Scientist: A tryptophan on one of the target's helices lies against the binder's first helix. The target is a 2,3-diphosphoglycerate-dependent phosphoglycerate mutase from Gammaproteobacteria: MKNTTIDLIRHGEPEGGTRFRGWKNDPLSAKGWQQMRQATAGHTPWDLIITSPLVRCSAFAEELSERTGIPVVKEDRLKEIGFGQWEGRTSDELYAESPEVLNHFWRSPAENPPPGGEPMILFQSRVESAWQDIQIHHEGRHILVVAHGGVNRFIIGKVLGIPIRNLFRMEYPFAGISRIRVEEGYARLVFHCGLLG

The starting design is an 83-residue minibinder: QFTEDEKSMMKMMLRFLKFMYPDDEDVQEELDDIDEDDFGDEEKAKKIFKKLSKYFSKNPEAFDRFQMFLFMDFDESLLRRLR

Predicted structure:
Amino acid sequence: MKNTTIDLIRHGEPEGGTRFRGWKNDPLSAKGWQQMRQATAGHTPWDLIITSPLVRCSAFAEELSERTGIPVVKEDRLKEIGFGQWEGRTSDELYAESPEVLNHFWRSPAENPPPGGEPMILFQSRVESAWQDIQIHHEGRHILVVAHGGVNRFIIGKVLGIPIRNLFRMEYPFAGISRIRVEEGYARLVFHCGLLG
Amino acid sequence: QFTEDEKSMMKMMLRFLKFMYPDDEDVQEELDDIDEDDFGDEEKAKKIFKKLSKYFSKNPEAFDRFQMFLFMDFDESLLRRLR
Repeated sequence: MKNTTIDLIRHGEPEGGTRFRGWKNDPLSAKGWQQMRQATAGHTPWDLIITSPLVRCSAFAEELSERTGIPVVKEDRLKEIGFGQWEGRTSDELYAESPEVLNHFWRSPAENPPPGGEPMILFQSRVESAWQDIQIHHEGRHILVVAHGGVNRFIIGKVLGIPIRNLFRMEYPFAGISRIRVEEGYARLVFHCGLLG
Repeated sequence: QFTEDEKSMMKMMLRFLKFMYPDDEDVQEELDDIDEDDFGDEEKAKKIFKKLSKYFSKNPEAFDRFQMFLFMDFDESLLRRLR
């Protein structure tokens, strides 16, 4: 009987302040690096690191891999939702250009994604597909997944049967760690924003 | 007390509430008259924060809706303080 353990960590604070990032590839800030190092200090139980390719995730994953010898794999399907033309913009900048664009998004985000943005259904489909493949291809291992707050909330929501409208009832600080254990295809949440030791 | 990012987030919250809930009595009475230039004054910004915090405490569905649109990379500690 194989027991698979998956730890999800949210990346630390990115450089450049609050903005719609999506696929814009800002690095971790100095504070973000400190958050990630503190969260993982003294405990590296993993057989494999799987990371979003965005540098705010992958830079830490690669540094951890170099330091520990744990192999690292990039997984494109774990990227944050794409914001298209809004990427790199603050809400103030968008509002100053045209309040109507933000207003349409707020009224119906599924029907009015940002121009060139990723539809929510496509985001959900690719993250779910990656989650299933992780479970299938890495049975019996202890995996670290380095990804984003939305990605990690969605995965936990799939495990717990939480409707998407309620996922943000789950607080997920920068560098927060959650553990999922899978036995015979049955997943359970072991802790949310807990300690590795 | 409030960083520029925190002030920007409070402006977004205010704009969101005024647009999405224009007929809400509490929005009309407490939030409609807020001048966004007031965020430049720390005492006025504190009063606005308290009003936003009170509104979201009374209206958890509005809070959930606001959060659902945020895949922004920000420190969620401000959202925690509003609760």

Colleague: That tryptophan is W106. All the structures and binding effects here come from computation, not measurement.

Scientist: What does D73K do? The binder's loop residue D73 hydrogen-bonds to target H11 and forms salt bridges with R21 and R56.

Colleague: The modelled interaction gets far weaker, with no reliable pose. Those arginines probably repel the lysine.

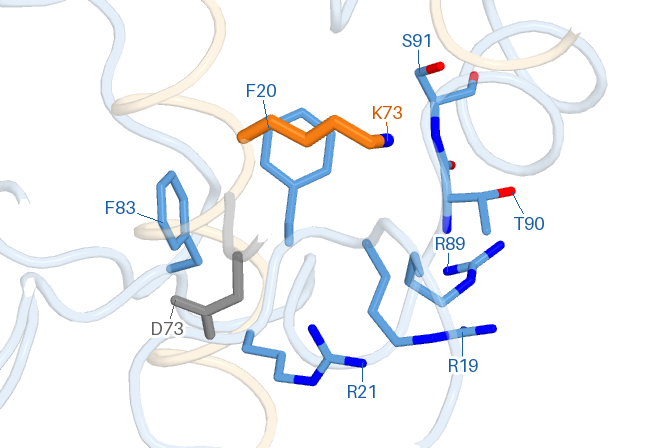
D73K overlaid on the earlier pose near R19, F20 and R21, with the old side chain gray, the new orange and target residues blue. In every panel, a dashed line is a polar contact in that particular model; the text follows the consensus of the predictions, so the two can differ.

Scientist: And R15Y/F16V in helix 1? Both residues rest on target W106, and R15 also meets Y95 and pairs with D92.

Colleague: Predicted binding weakens sharply, and the placement becomes uncertain. Losing the charge pair, the aromatic packing or both could be responsible.

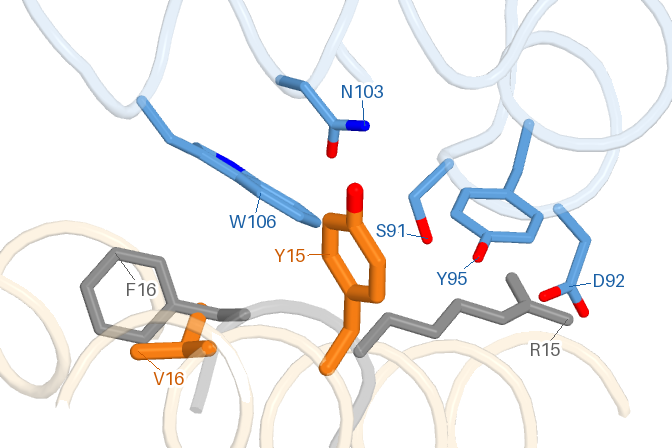
R15Y/F16V overlaid on the earlier pose beside D92, Y95 and W106.

Scientist: What about F16V/D64E/F69Y? Besides F16's contact, helix 5's D64 pairs with target R169, and F69 lies against F105, W106 and P109.

Colleague: The modelled interaction is weaker, without a dependable pose. F16V recurs, which makes it suspect, but it is never isolated.

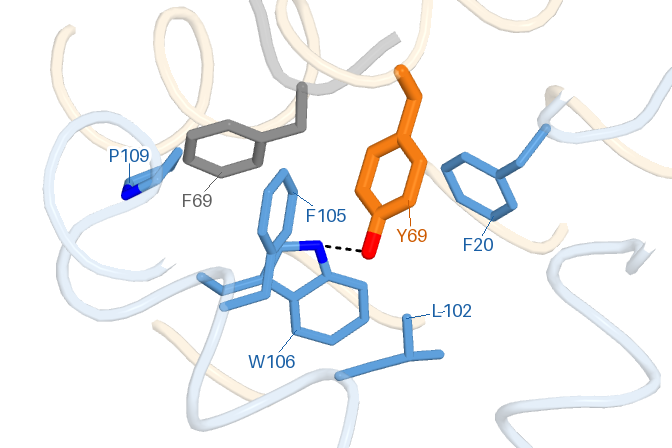
F69Y near F105, W106 and P109.

Scientist: Next is R65M/L70F in helix 5. R65 hydrogen-bonds to the backbone of target R107, and L70 grazes F168.

Colleague: Little changes in the prediction, so the starting design stays. M65 only brushes W106 and F70 finds no lasting partner. That hydrogen bond looks dispensable.

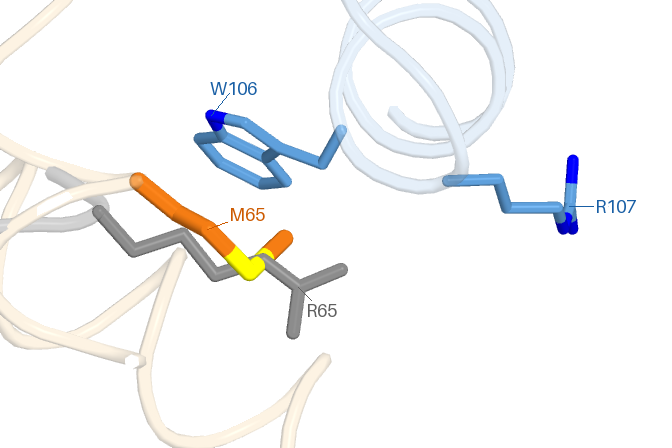
R65M beside W106 and R107.

Scientist: And F71G? This loop phenylalanine nestles among target I81, F83, M120, G150 and F168.

Colleague: The modelled interaction holds about level, and F71 stays. Glycine merely skims F20 and F83, so the contacts don't explain why removing the ring costs so little.

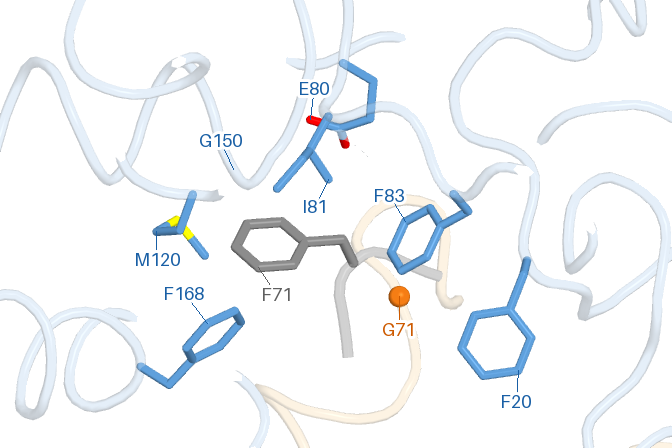
F71G among I81, F83, M120 and F168.

Scientist: What of K11R/E76L? K11 in helix 1 hardly reaches target D92, while E76 in helix 6 forms salt bridges with R10 and R153.

Colleague: The modelled interaction gets stronger, and this becomes the working design. R11 pairs with D92, whereas L76 holds nothing steadily. Arginine's reach may outweigh the lost bridges, though the substitutions arrive together.

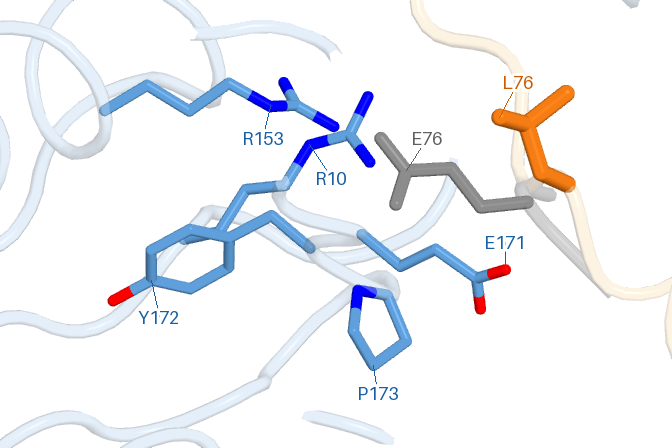
E76L near R10 and R153.

Scientist: Then does L76E, reverting that idle leucine, matter?

Colleague: Predicted strength is essentially unchanged, so leucine remains for now. Glutamate recovers both bridges, perhaps only repaying the cost of shedding its water. That points to K11R for the previous gain.

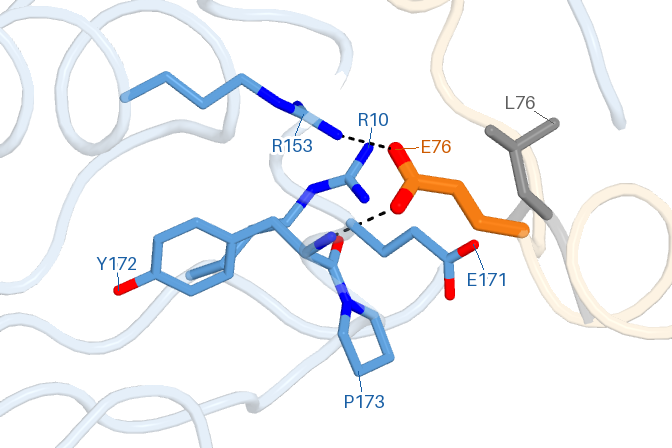
L76E near R10, R153 and Y172.

Scientist: How about M68F/F69A/L76E? In helix 5, M68 touches target P109 and F168, and F69 now meets S91, L102 and W106. L76 has no regular partner.

Colleague: Together they strengthen the modelled interaction, and all are carried forward. F68 extends to M120 and I164, A69 makes only light contact, and E76 regains its bridges. Since L76E alone was neutral, shifting the aromatic bulk toward that hydrophobic patch is the likelier cause.

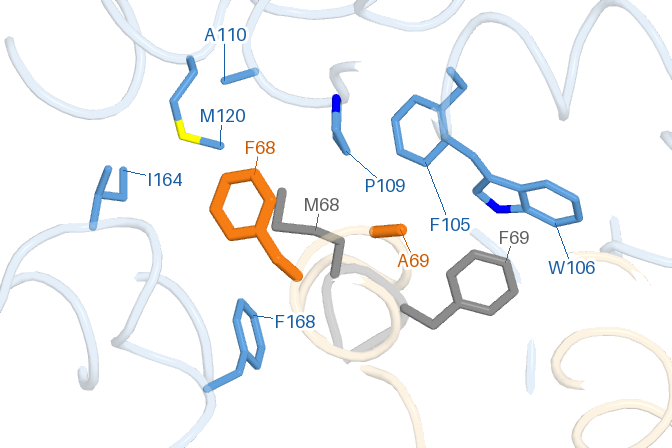
M68F/F69A near W106, P109, I164 and F168.

Scientist: And M12A/L70N/M72P? M12 in helix 1 lies on target S91 and W106, L70 now brushes F20 and F83, and loop residue M72 has no stable contact.

Colleague: A much weaker interaction is predicted, with no trustworthy pose. Alanine may leave a gap, or proline may distort the loop.

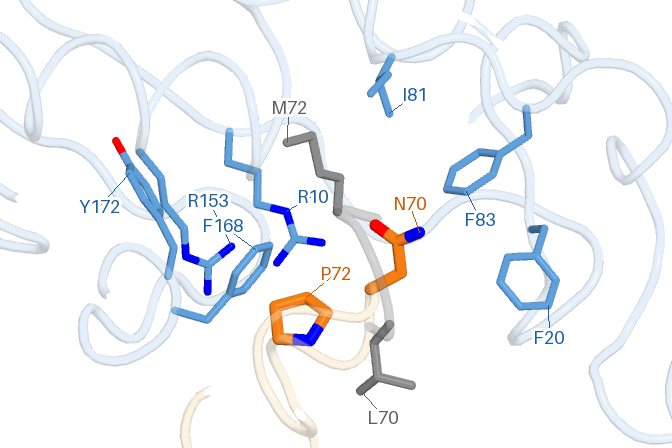
M72P/L70N overlaid on the earlier pose near F20, F83 and F168.

Scientist: What about D64G/F74D? D64 pairs with target R169, and F74, in the loop, leans on T18.

Colleague: The modelled interaction weakens. D74 hydrogen-bonds to T18 and, through its backbone, to R10, but G64 loses R169. The missing salt bridge, a floppier helix or the lost ring could each contribute.

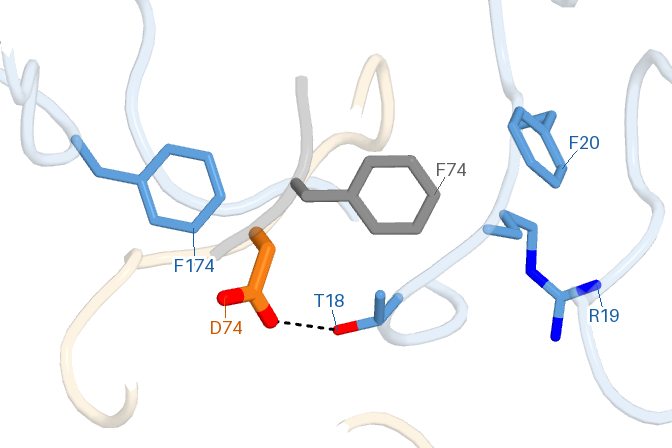
F74D beside T18, R19 and F20.

Scientist: Now take L70N/M72W, where the leucine only skims the target and the methionine has no firm hold.

Colleague: This gives a stronger modelled interaction and a new working design. N70 hydrogen-bonds to target W106. W72 settles among I81, F83, M120, F123, G150 and F168, while the binder's F71 loses I81 and F83. The large indole plausibly fills this greasy pocket well, though N70 may share the credit.

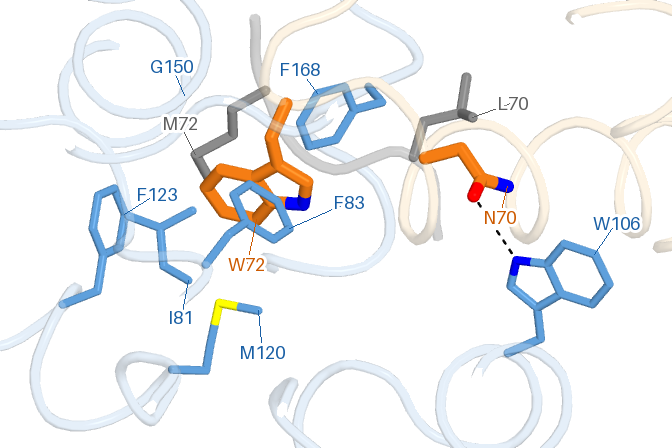
M72W/L70N with I81, F83, W106, M120 and F123.

Scientist: What does F71G do here, with F71 resting only on target F168?

Colleague: This time the modelled interaction gets stronger, and glycine is kept. G71 scarcely meets F168, but N70 now nestles against W106 and D73 bonds with R19 and R21. With W72 in the pocket, glycine may relieve crowding or let the loop turn more easily.

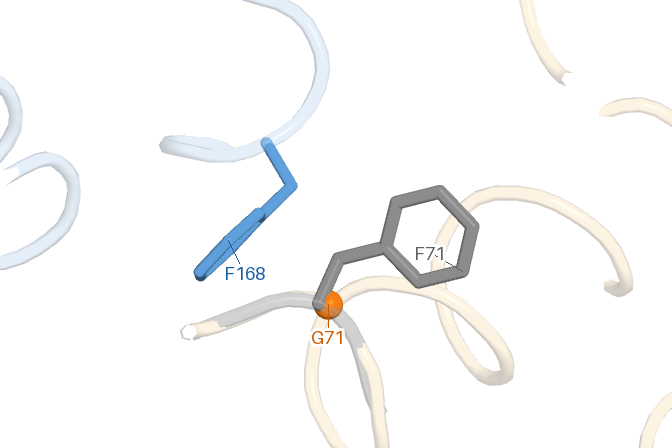
F71G beside F168.

Scientist: And G40K/S57N, in helices 3 and 4, where neither residue engages the target?

Colleague: Predicted binding stays about the same, and neither is adopted. The new residues also find no partner. D73 swaps some contacts, to no evident effect.

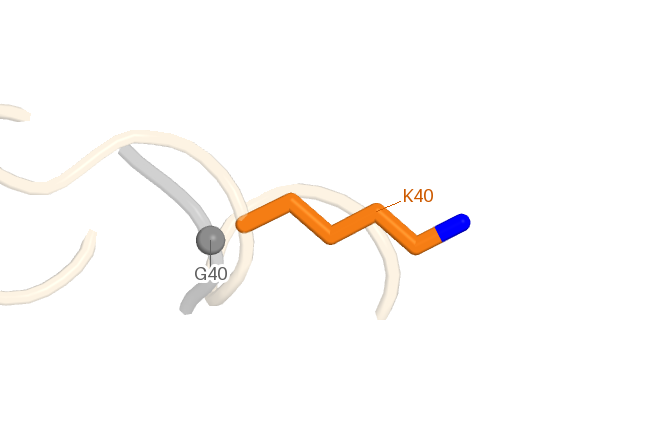
G40K, with no target residue close enough to draw.

Scientist: What about F16Y, at the ring lying on target W106?

Colleague: It leaves the modelled interaction much as it was, so F16 stays. Tyrosine rests on W106 too, and its hydroxyl apparently adds nothing.

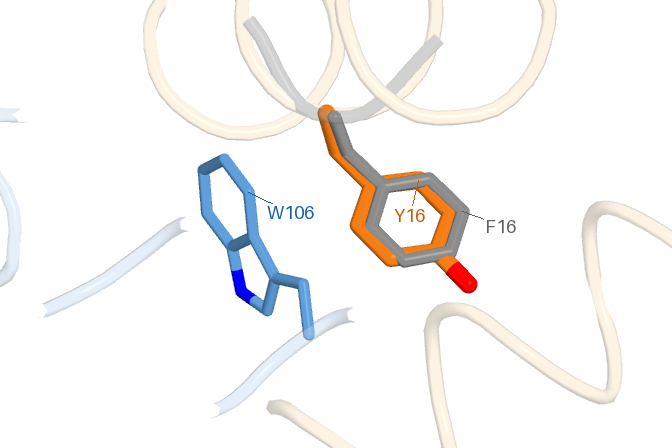
F16Y beside W106.

Scientist: And M12T/Q28L? M12 contacts target S91 and W106, while Q28 in helix 2 has no partner.

Colleague: Predicted strength hardly moves, and the working design stands. T12 keeps both contacts and hydrogen-bonds to S91, and L28 stays uninvolved. Methionine itself seems unnecessary.

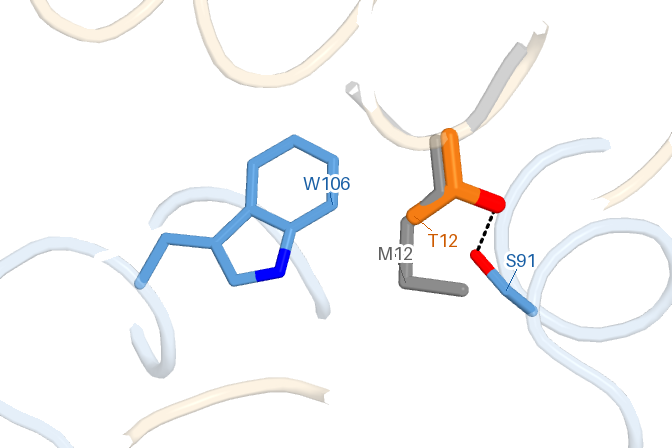
M12T beside S91 and W106.

Scientist: How does Q67L/S77E fare? Q67 in helix 5 lies against target F168 and hydrogen-bonds to its backbone. S77 in helix 6 makes no lasting contact.

Colleague: The modelled interaction becomes far weaker. L67 still touches F168 but cannot form that bond, which may have positioned the helix. E77 finds no partner, although its charge beside the binder's D75 and E76 could also hurt.

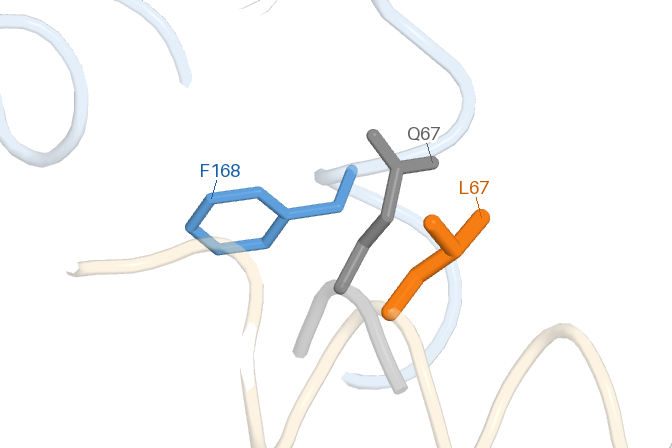
Q67L beside F168.

Scientist: And D5Y/M12G/N70V? D5 in helix 1 hydrogen-bonds to the backbone of target T18, M12 lies on S91 and W106, and N70 bonds to W106.

Colleague: Here the predicted interaction weakens greatly. Y5 only leans on T18, G12 hardly reaches W106, and V70 loses hold. Either lost hydrogen bond or the stripped side chain at 12 could explain it.

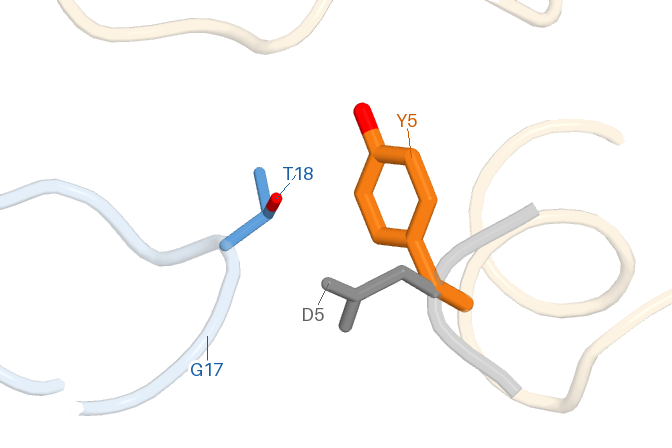
D5Y near G17 and T18.

Scientist: Which design comes out best overall?

Colleague: The one from the second F71G step, carrying K11R/M68F/F69A/L70N/F71G/M72W. Its modelled interaction is far stronger than the start's, and its interface is confidently predicted: QFTEDEKSMMRMMLRFLKFMYPDDEDVQEELDDIDEDDFGDEEKAKKIFKKLSKYFSKNPEAFDRFQFANGWDFDESLLRRLR

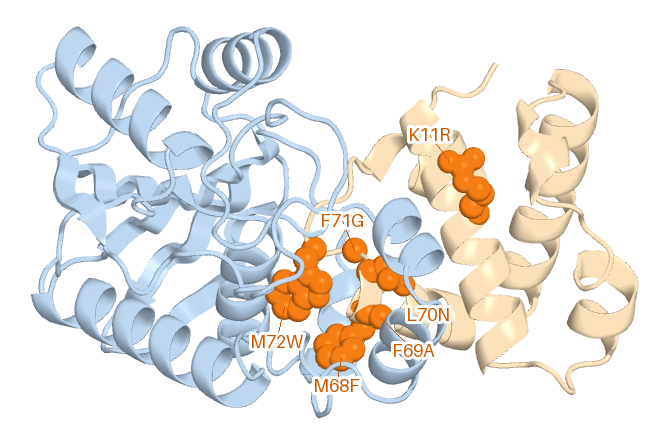
The final complex, with the target pale blue, the binder pale orange and side chains that differ from the start as orange spheres.

Scientist: So what does this target want?

Colleague: The predictions favor aromatic bulk at binder positions 68 and 72, against the hydrophobic surface around target F83, M120, I164 and F168, with small residues at 69 and 71. Around target W106, they favor an aromatic at 16, methionine or threonine at 12, and asparagine at 70. Arginines at 11 and 15 suit target D92, aspartates at 64 and 73 suit R169 and R21, and D5 and Q67 bond to the target's backbone. The salt bridges from 76 seem optional.

The clearest thing to avoid is lysine at 73. Valine at 16, alanine or glycine at 12, proline at 72 and leucine at 67 also look risky, though each appears only alongside other substitutions.